# Editing a helical minibinder against an archaeal nucleotidyltransferase domain

Target, a polymerase beta nucleotidyltransferase domain-containing protein from a Nitrososphaeria archaeon: MIEESRRKTKILSVHEKREIIKLLKEAFNNIDEVSLAIIHGGFIECRVFRDIDIALYLSCVPLREDVLEEVREALEKKLDIAIDIQILNYAPPRFIVKALKNGLIIVEKVPGFRGILFIHALEELNRLKRPRNIKLI

Starting binder, 73 residues: SSLSSKEEEKYLKEILEDAKEFKEEFKEMLKEALKKGSDKKVIKNLKRHIKRAERLIRELEERLEERKKAREQ

Predicted structure:
């Protein structure tokens, strides 16, 4: 059981991480509304971590929150590791770019969808930096 | 409190590098799809996304050049 007020630091072997990745891939691939799933954050990037961050892109929103919460709780119980879920449909473009660059894609139900999301996020980042005070006539 | 001209230039360079990486990755995906004889819809979509990246790269390069000229003045 994982305490929400405090999460313990973890170090896992390559084999242990590989088995966890396989389990997460199976769990999220079995949710029809999940079009894309990415493991990101410390679990992928660091030897030492406290939780597993999973970013999801949903084919339709809003997904019933109870469905995702039930899956999250079951995974936490099975793994004894905190699971944090982020929904890419609502995420800022900078978050999307980082997750796609640094994360591990475990579910991609539409071939090439990650690229569509990536280039769109880059276009949005470029648009946000453009001058917007141009007077309209 | 706002980004300096140098910080904004660094930000644009990062987006540019990401766009170039995307383009190269998708060019490799296109090459593999052509070898495999993938569906024409798949090939068309890959080409479309490469063109999107090329347009973005051109725009970013123009913005960076404009900022360089303004800084030199």
């Amino acid at each position: 059981m994982i305490e929400e007020s405090r999460r313990k630091t973890k170090i896992l072997s390559v084999h242990e991480k590989r088995e966890i990745i396989k389990l997460l891939k199976e769990a999220f691939n079995n949710i029809d509304e999940v079009s894309l799933a990415i493991i990101h954050g410390g679990f992928i990037e660091c030897r030492v971590f406290r939780d597993i961050d999973i970013a999801l892109y949903l084919s339709c929103v809003p997904l019933r929150e109870d469905v995702l919460e039930e899956v999250r709780e079951a995974l936490e119980k099975k793994l004894d590791i905190a699971i944090d879920i982020q929904i890419l449909n609502y995420a800022p473009p900078r978050f999307i770019v980082k997750a796609l660059k640094n994360g591990l894609i475990i579910v991609e139900k539409v071939p090439g969808f990650r690229g569509i999301l990536f280039i769109h996020a880059l276009e949005e980042l470029n648009r946000l930096k453009r001058p917007r005070n141009i007077k309209l006539i | 409190s706002s980004l300096s001209s140098k910080e904004e230039e660094k930000y644009l360079k990062e987006i540019l590098e990401d766009a170039k990486e995307f383009k190269e990755e998708f060019k490799e995906m296109l090459k593999e799809a052509l070898k495999k004889g993938s569906d024409k819809k798949v090939i068309k979509n890959l080409k479309r996304h490469i063109k999107r990246a090329e347009r973005l790269i051109r725009e970013l390069e123009e913005r960076l050049e404009e900022r360089k000229k303004a800084r030199e003045q």

The site was a largely helical stretch of the target from P111 to P131, with R94, V97 and K101 alongside. Hydrophobic I116, F118, I119, L122 and L125 lay among charged and polar residues, and the binder's two helices rested against them.

All structures and effects here were computational predictions about the interface, and none was measured. Each round was compared with the parent, the best design up to that point.

## L3E/E8L/E66I

In the binder's first helix, L3 and E8 only grazed target K129, while E66 in the second had no stable contact. The set was predicted to be beneficial and became the parent. L8 packed against K129, whereas E3 and I66 made no lasting contact. Leucine may suit the hydrocarbon stem of that lysine, but no edit was tested alone.

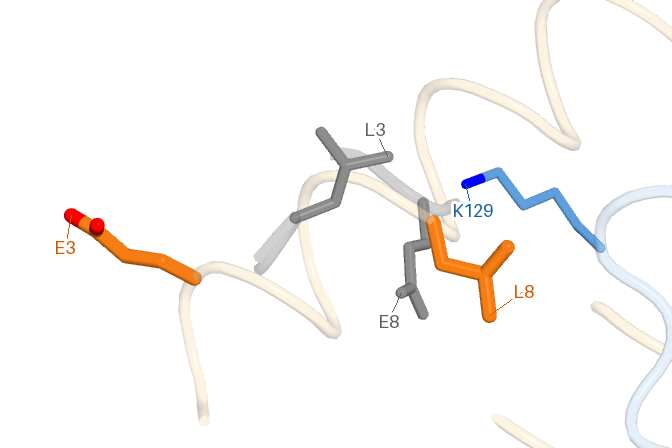
E8L and L3E near target K129, with old side chains in gray, new ones in orange and target residues in blue. Each close-up shows one of several predicted models, with close polar atoms joined by dashes; only those that persist from model to model count as bonds in the text.

## L60M

L60, in the binder's second helix, rested on target N126. Methionine was predicted to be deleterious. It still met N126, but binder L56 lost its contact with target E123, so the longer, more flexible chain may have unsettled nearby packing.

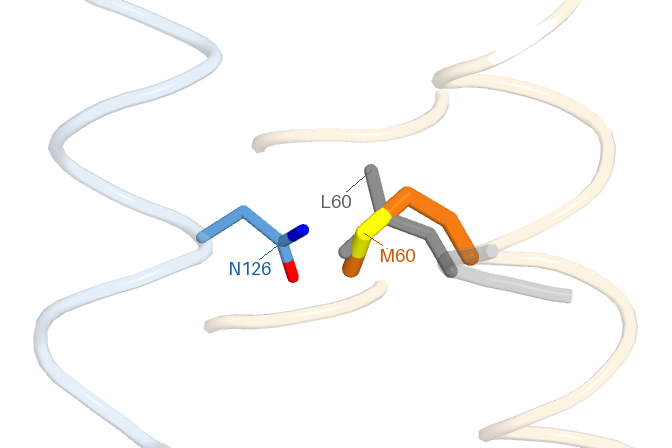
L60M beside target N126.

## F22A/R63W

Binder F22, in the first helix, covered target G115, F118 and I119. R63, in the second, hydrogen-bonded to N126 and to the backbone of N126 and K129. The pair was predicted to be strongly deleterious. A22 hardly reached F118 and I119, and W63 lay on P131 without the hydrogen bonds. Binder F26 and M29 gained contacts, while R52 and L60 lost some. Reduced packing and lost polar bonds could both have contributed.

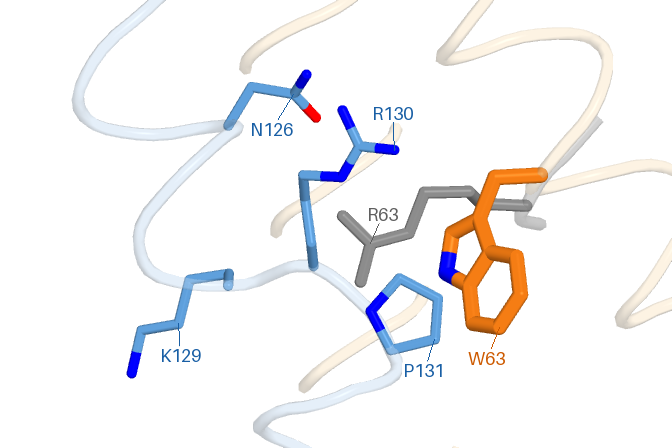
R63W with target N126, K129, R130 and P131.

## F22N/L60N

Binder F22 sat on the target's G115, F118 and I119 patch, and L60 on N126. Two asparagines were predicted to be strongly deleterious. No reliable pose emerged, leaving no contacts to interpret, though polar amides are generally poor substitutes in hydrophobic packing.

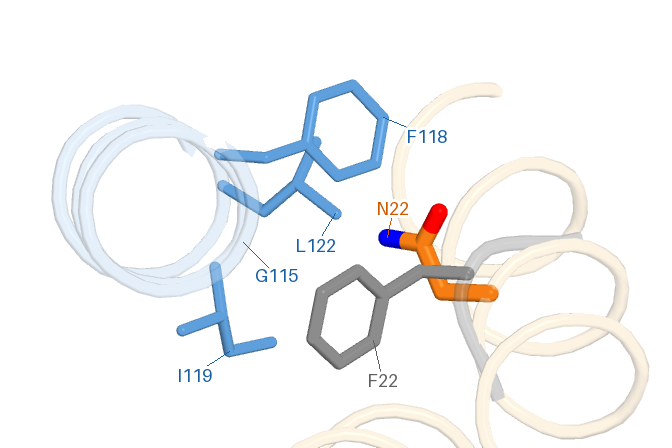
F22N near target G115, F118, I119 and L122, with the variant overlaid on the parent's pose.

## E21D/F22A/E59R

Binder E21 brushed target K101, and F22 occupied the same patch as before. E59, in the second helix, hydrogen-bonded to N126 and formed a salt bridge with R130. This combination was predicted to be deleterious. D21 had no stable contact, A22 kept F118 and I119 but not G115, and R59 only skimmed N126. Binder F26 reached I119, apparently too little to offset the smaller side chain at 22, the charge reversal at 59, or both.

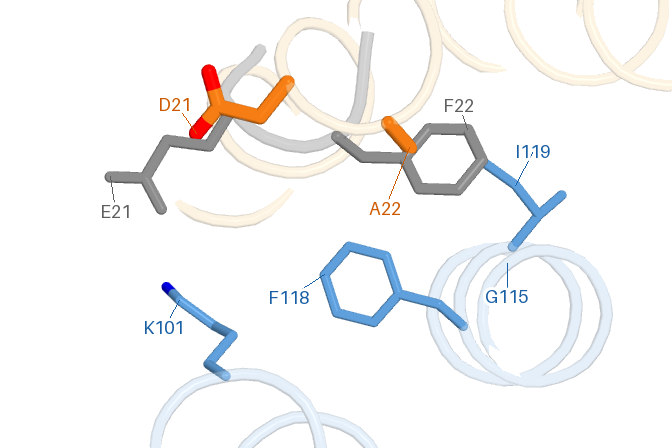
F22A and E21D with target K101, G115, F118 and I119.

## H49Y

H49, in the binder's second helix, leaned on target I116. Tyrosine was predicted to be neutral, and the parent was retained. The larger ring met the same isoleucine and found no new partner.

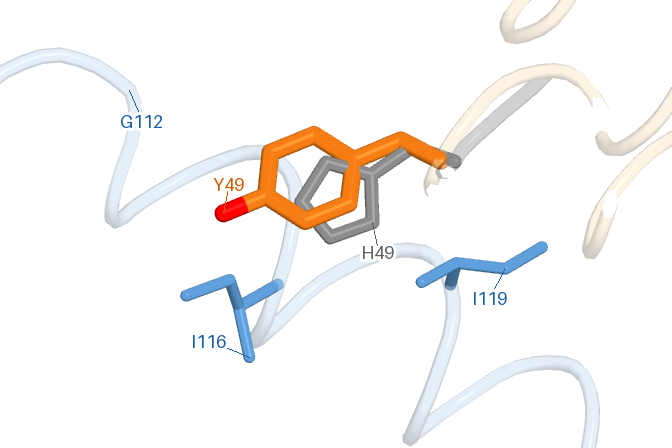
H49Y near target G112, I116 and I119.

## Y11R

Y11, in the binder's first helix, packed against target L125 and K129 and hydrogen-bonded to the L125 backbone. The change was predicted to be deleterious. R11 kept K129 but lost L125, and it put positive charge near R94 and K129. Repulsion probably added to the cost of losing the ring and its hydroxyl.

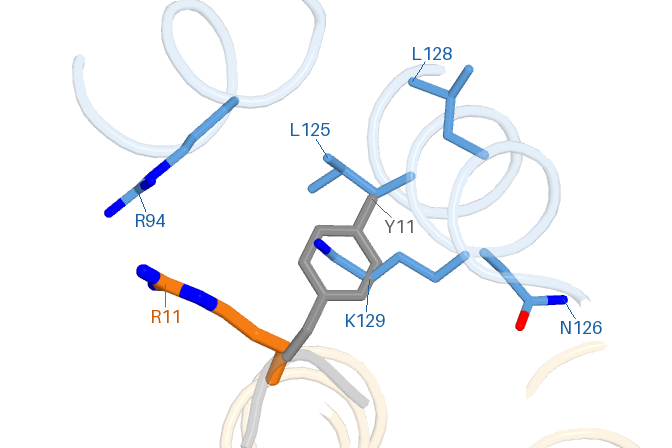
Y11R among target R94, L125, N126, L128 and K129.

## H49Q

Binder H49 again started out against target I116. Glutamine was predicted to be beneficial, and this design became the parent. Q49 kept that contact, and binder I15 gained one with N126. A flexible side chain may have let the helices settle better than either ring did, although the local contacts did not explain the gain.

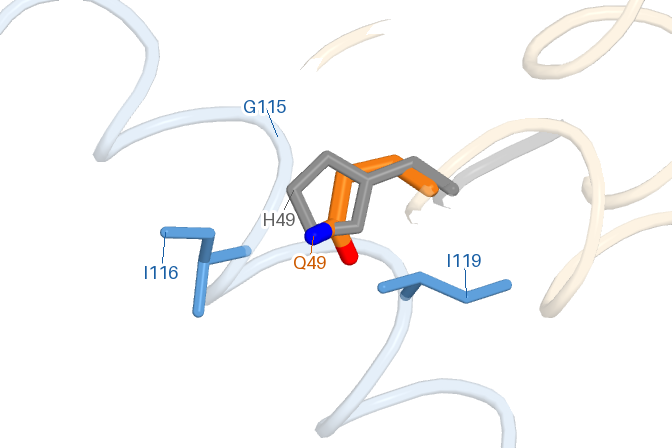
H49Q near target G115, I116 and I119.

## R63K

Binder R63 hydrogen-bonded to target N126 and to the backbone of N126 and K129, close to the like charge of R130. Lysine was predicted to be deleterious. It held N126 but not the K129 backbone, and the binder's Y11 to K129, I15 to N126 and E59 to R130 contacts also disappeared. With charge unchanged, arginine's broad hydrogen-bonding group was probably what mattered.

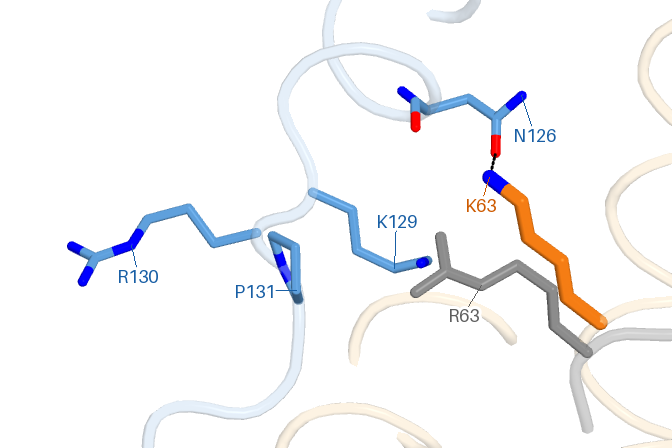
R63K with target N126, K129, R130 and P131.

## K20L/F22V

K20, in the binder's first helix, had no stable target contact, while F22 lay over G115, F118 and I119. Together the edits were predicted to be beneficial, giving a new parent. L20 stayed off the target, and V22 covered the same patch as phenylalanine. Binder F26 gained packing with I116, M29 with G112 and R52 with E123, though I15 left N126. Valine may have let its neighbors approach while filling the patch better than alanine, but its effect was not separated from that of K20L.

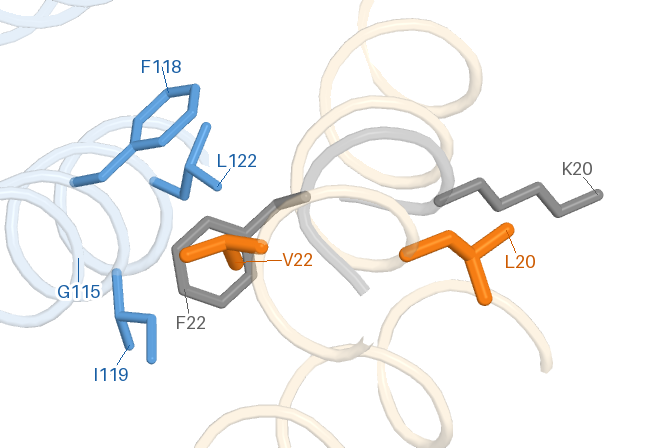
F22V and K20L, shown with target G115, F118, I119 and L122.

## F26K/Q49L/L56M

Binder F26, in the first helix, covered target G115, I116 and I119. In the second, Q49 touched I116, and L56 spanned L122, E123 and N126. The trio was predicted to be strongly deleterious. K26 only grazed G112 and G115, L49 kept I116, and M56 lost N126. Binder M29, R52 and R63 also shed contacts. Replacing a ring with a charge over hydrophobic surface was a plausible cause, though not an isolated one.

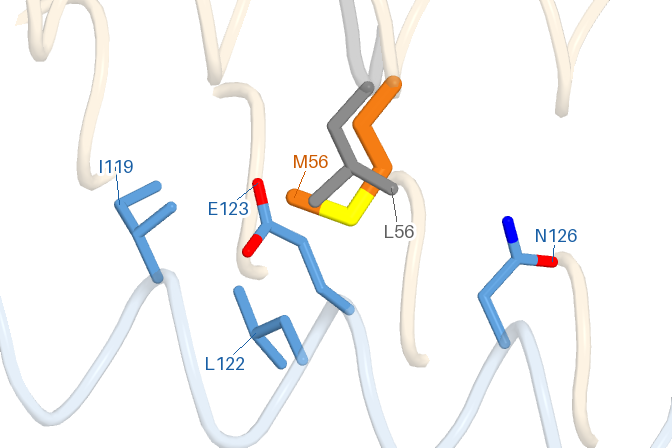
L56M with target I119, L122, E123 and N126.

## Y11T/M29Y/R63T

Binder Y11 engaged target L125 and K129, M29 in the first helix touched G112, and R63 bonded to N126 and K129 while resting on R130. These edits were predicted to be deleterious. Y29 preserved the G112 contact, but T11 retained only K129 and T63 had no steady partner. The threonines were probably too short to reach the target backbone.

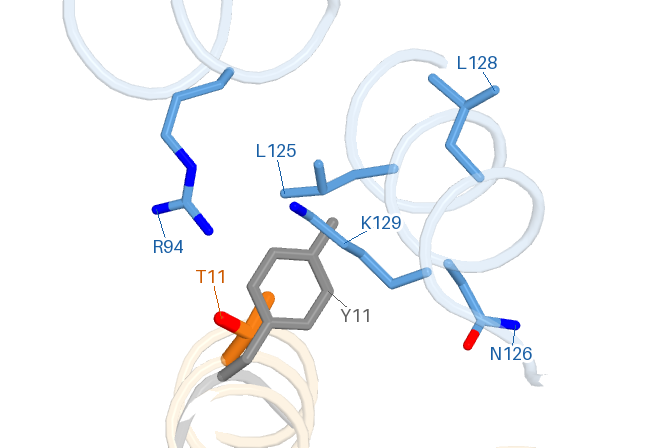
Y11T among target R94, L125, N126, L128 and K129.

## E59Q

Binder E59 hydrogen-bonded to target N126 and paired with R130. Removing its charge was predicted to be neutral, so the parent stood. Q59 kept the hydrogen bond, while the salt bridge and binder R63's packing on R130 went. The bridge therefore seemed to contribute little.

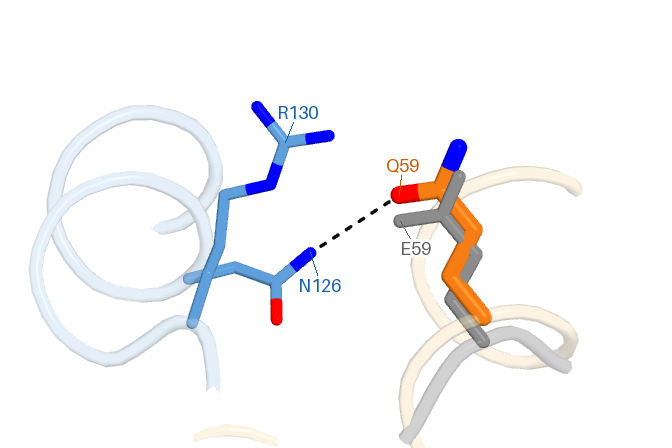
E59Q beside target N126 and R130.

## Y11D/F26N/R52L

Binder Y11 held target L125 and K129, and F26 covered G115, I116 and I119. R52, in the second helix, packed on I119 and E123 and formed a salt bridge with the latter. The result was predicted to be strongly deleterious. D11 formed salt bridges with R94 and K129, as did binder E14 with R94. However, N26 and L52 made only glancing contact, and V22 lost G115. The new charge pairs apparently could not make up for the lost packing and E123 bridge.

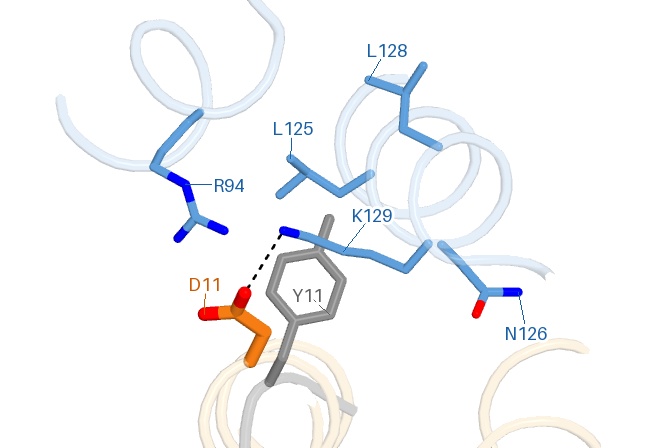
Y11D among target R94, L125, N126, L128 and K129.

## D18E/N45H/R52Y

D18, in the binder's first helix, paired with target K101 and packed against F118 and L122. N45, in the second, brushed I116, and R52 engaged I119 and E123. This set was predicted to be strongly deleterious. E18 kept the salt bridge but no longer packed on K101, and H45 remained marginal. Y52 kept its packing, reached H120 and hydrogen-bonded to E123, while binder A53 gained I119. Losing the charge pair with E123 may have mattered, but the contacts did not account for so large an effect.

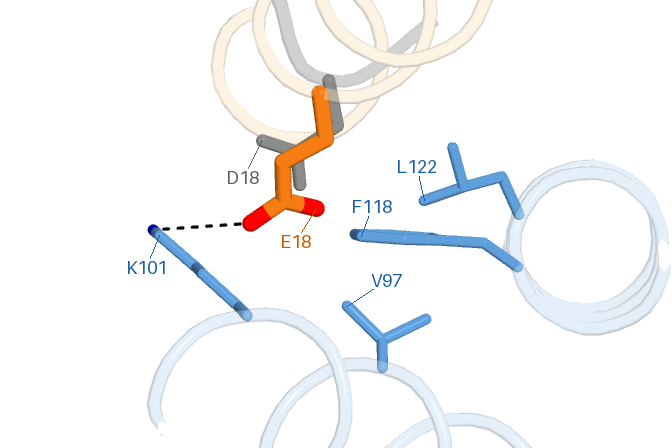
D18E with target V97, K101, F118 and L122.

## V22E/N45T/L56K

Binder V22 sat on target G115, F118 and I119, N45 skimmed I116, and L56 lay across L122, E123 and N126. The edits were predicted to be strongly deleterious. The binder adopted a different pose, with E22 at target F95 and K98, T45 at target E65, I87 and Y90, and K56 near the like charge of K98. Burying two new charges probably made the original arrangement unfavorable.

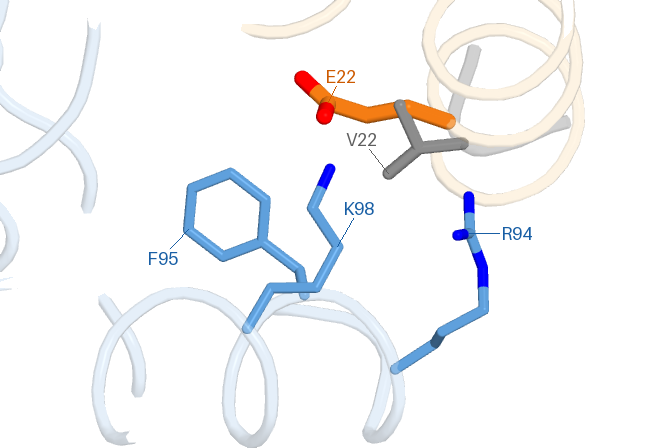
V22E with target R94, F95 and K98, showing the parent overlaid on the variant's pose.

## A19K

A19, in the binder's first helix, lightly touched target L122. Lysine alone was predicted to be strongly deleterious. No dependable pose was found, suggesting that this position had no room for a long, charged side chain despite its slight contact.

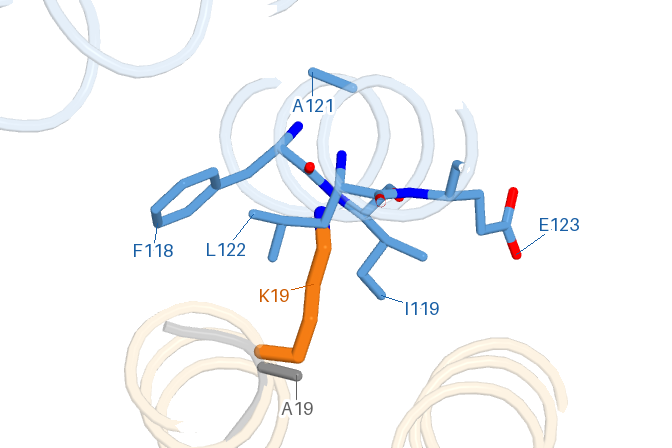
A19K near target F118, I119, A121, L122 and E123, with the variant overlaid on the parent's pose.

## The resulting design

The best design carried L3E/E8L/K20L/F22V/H49Q/E66I. It was predicted to be far better than the start, with a confidently modelled interface.

Final sequence: SSESSKELEKYLKEILEDALEVKEEFKEMLKEALKKGSDKKVIKNLKRQIKRAERLIRELEERLEIRKKAREQ

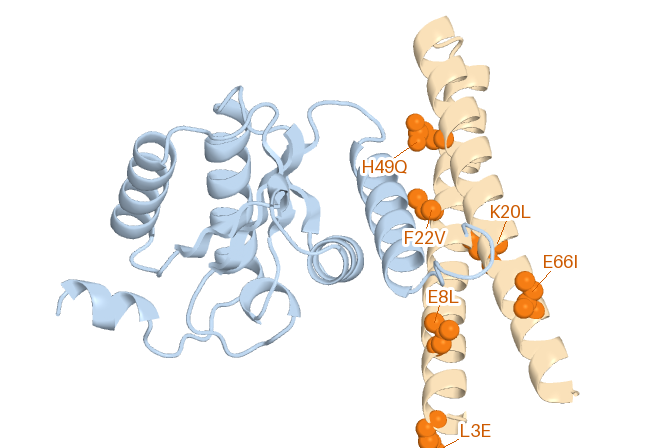
The final complex, with the target in pale blue, the binder in pale orange and side chains that differ from the start as orange spheres.

## What this target wants

The predictions favored a hydrophobic center, with binder I15, V22, F26 and L56 covering the target from G115 to L125. Valine sufficed at 22, while F26 and L56 were replaced only in deleterious combinations. Single edits supported alanine over lysine at 19, leucine over methionine at 60, and glutamine over histidine or tyrosine at 49.

Around that center, the models favored binder Y11 and R63, which hydrogen-bonded to the target backbone. The best design also had L8 against target K129, D18 paired with K101, E25 with R114 and R52 with E123, though these were not tested individually. Position 59 tolerated glutamate or glutamine.

The predictions argued against polar or charged residues at binder positions 22, 26 and 56, a long charged chain at 19, positive charge at 11, and shortening R63.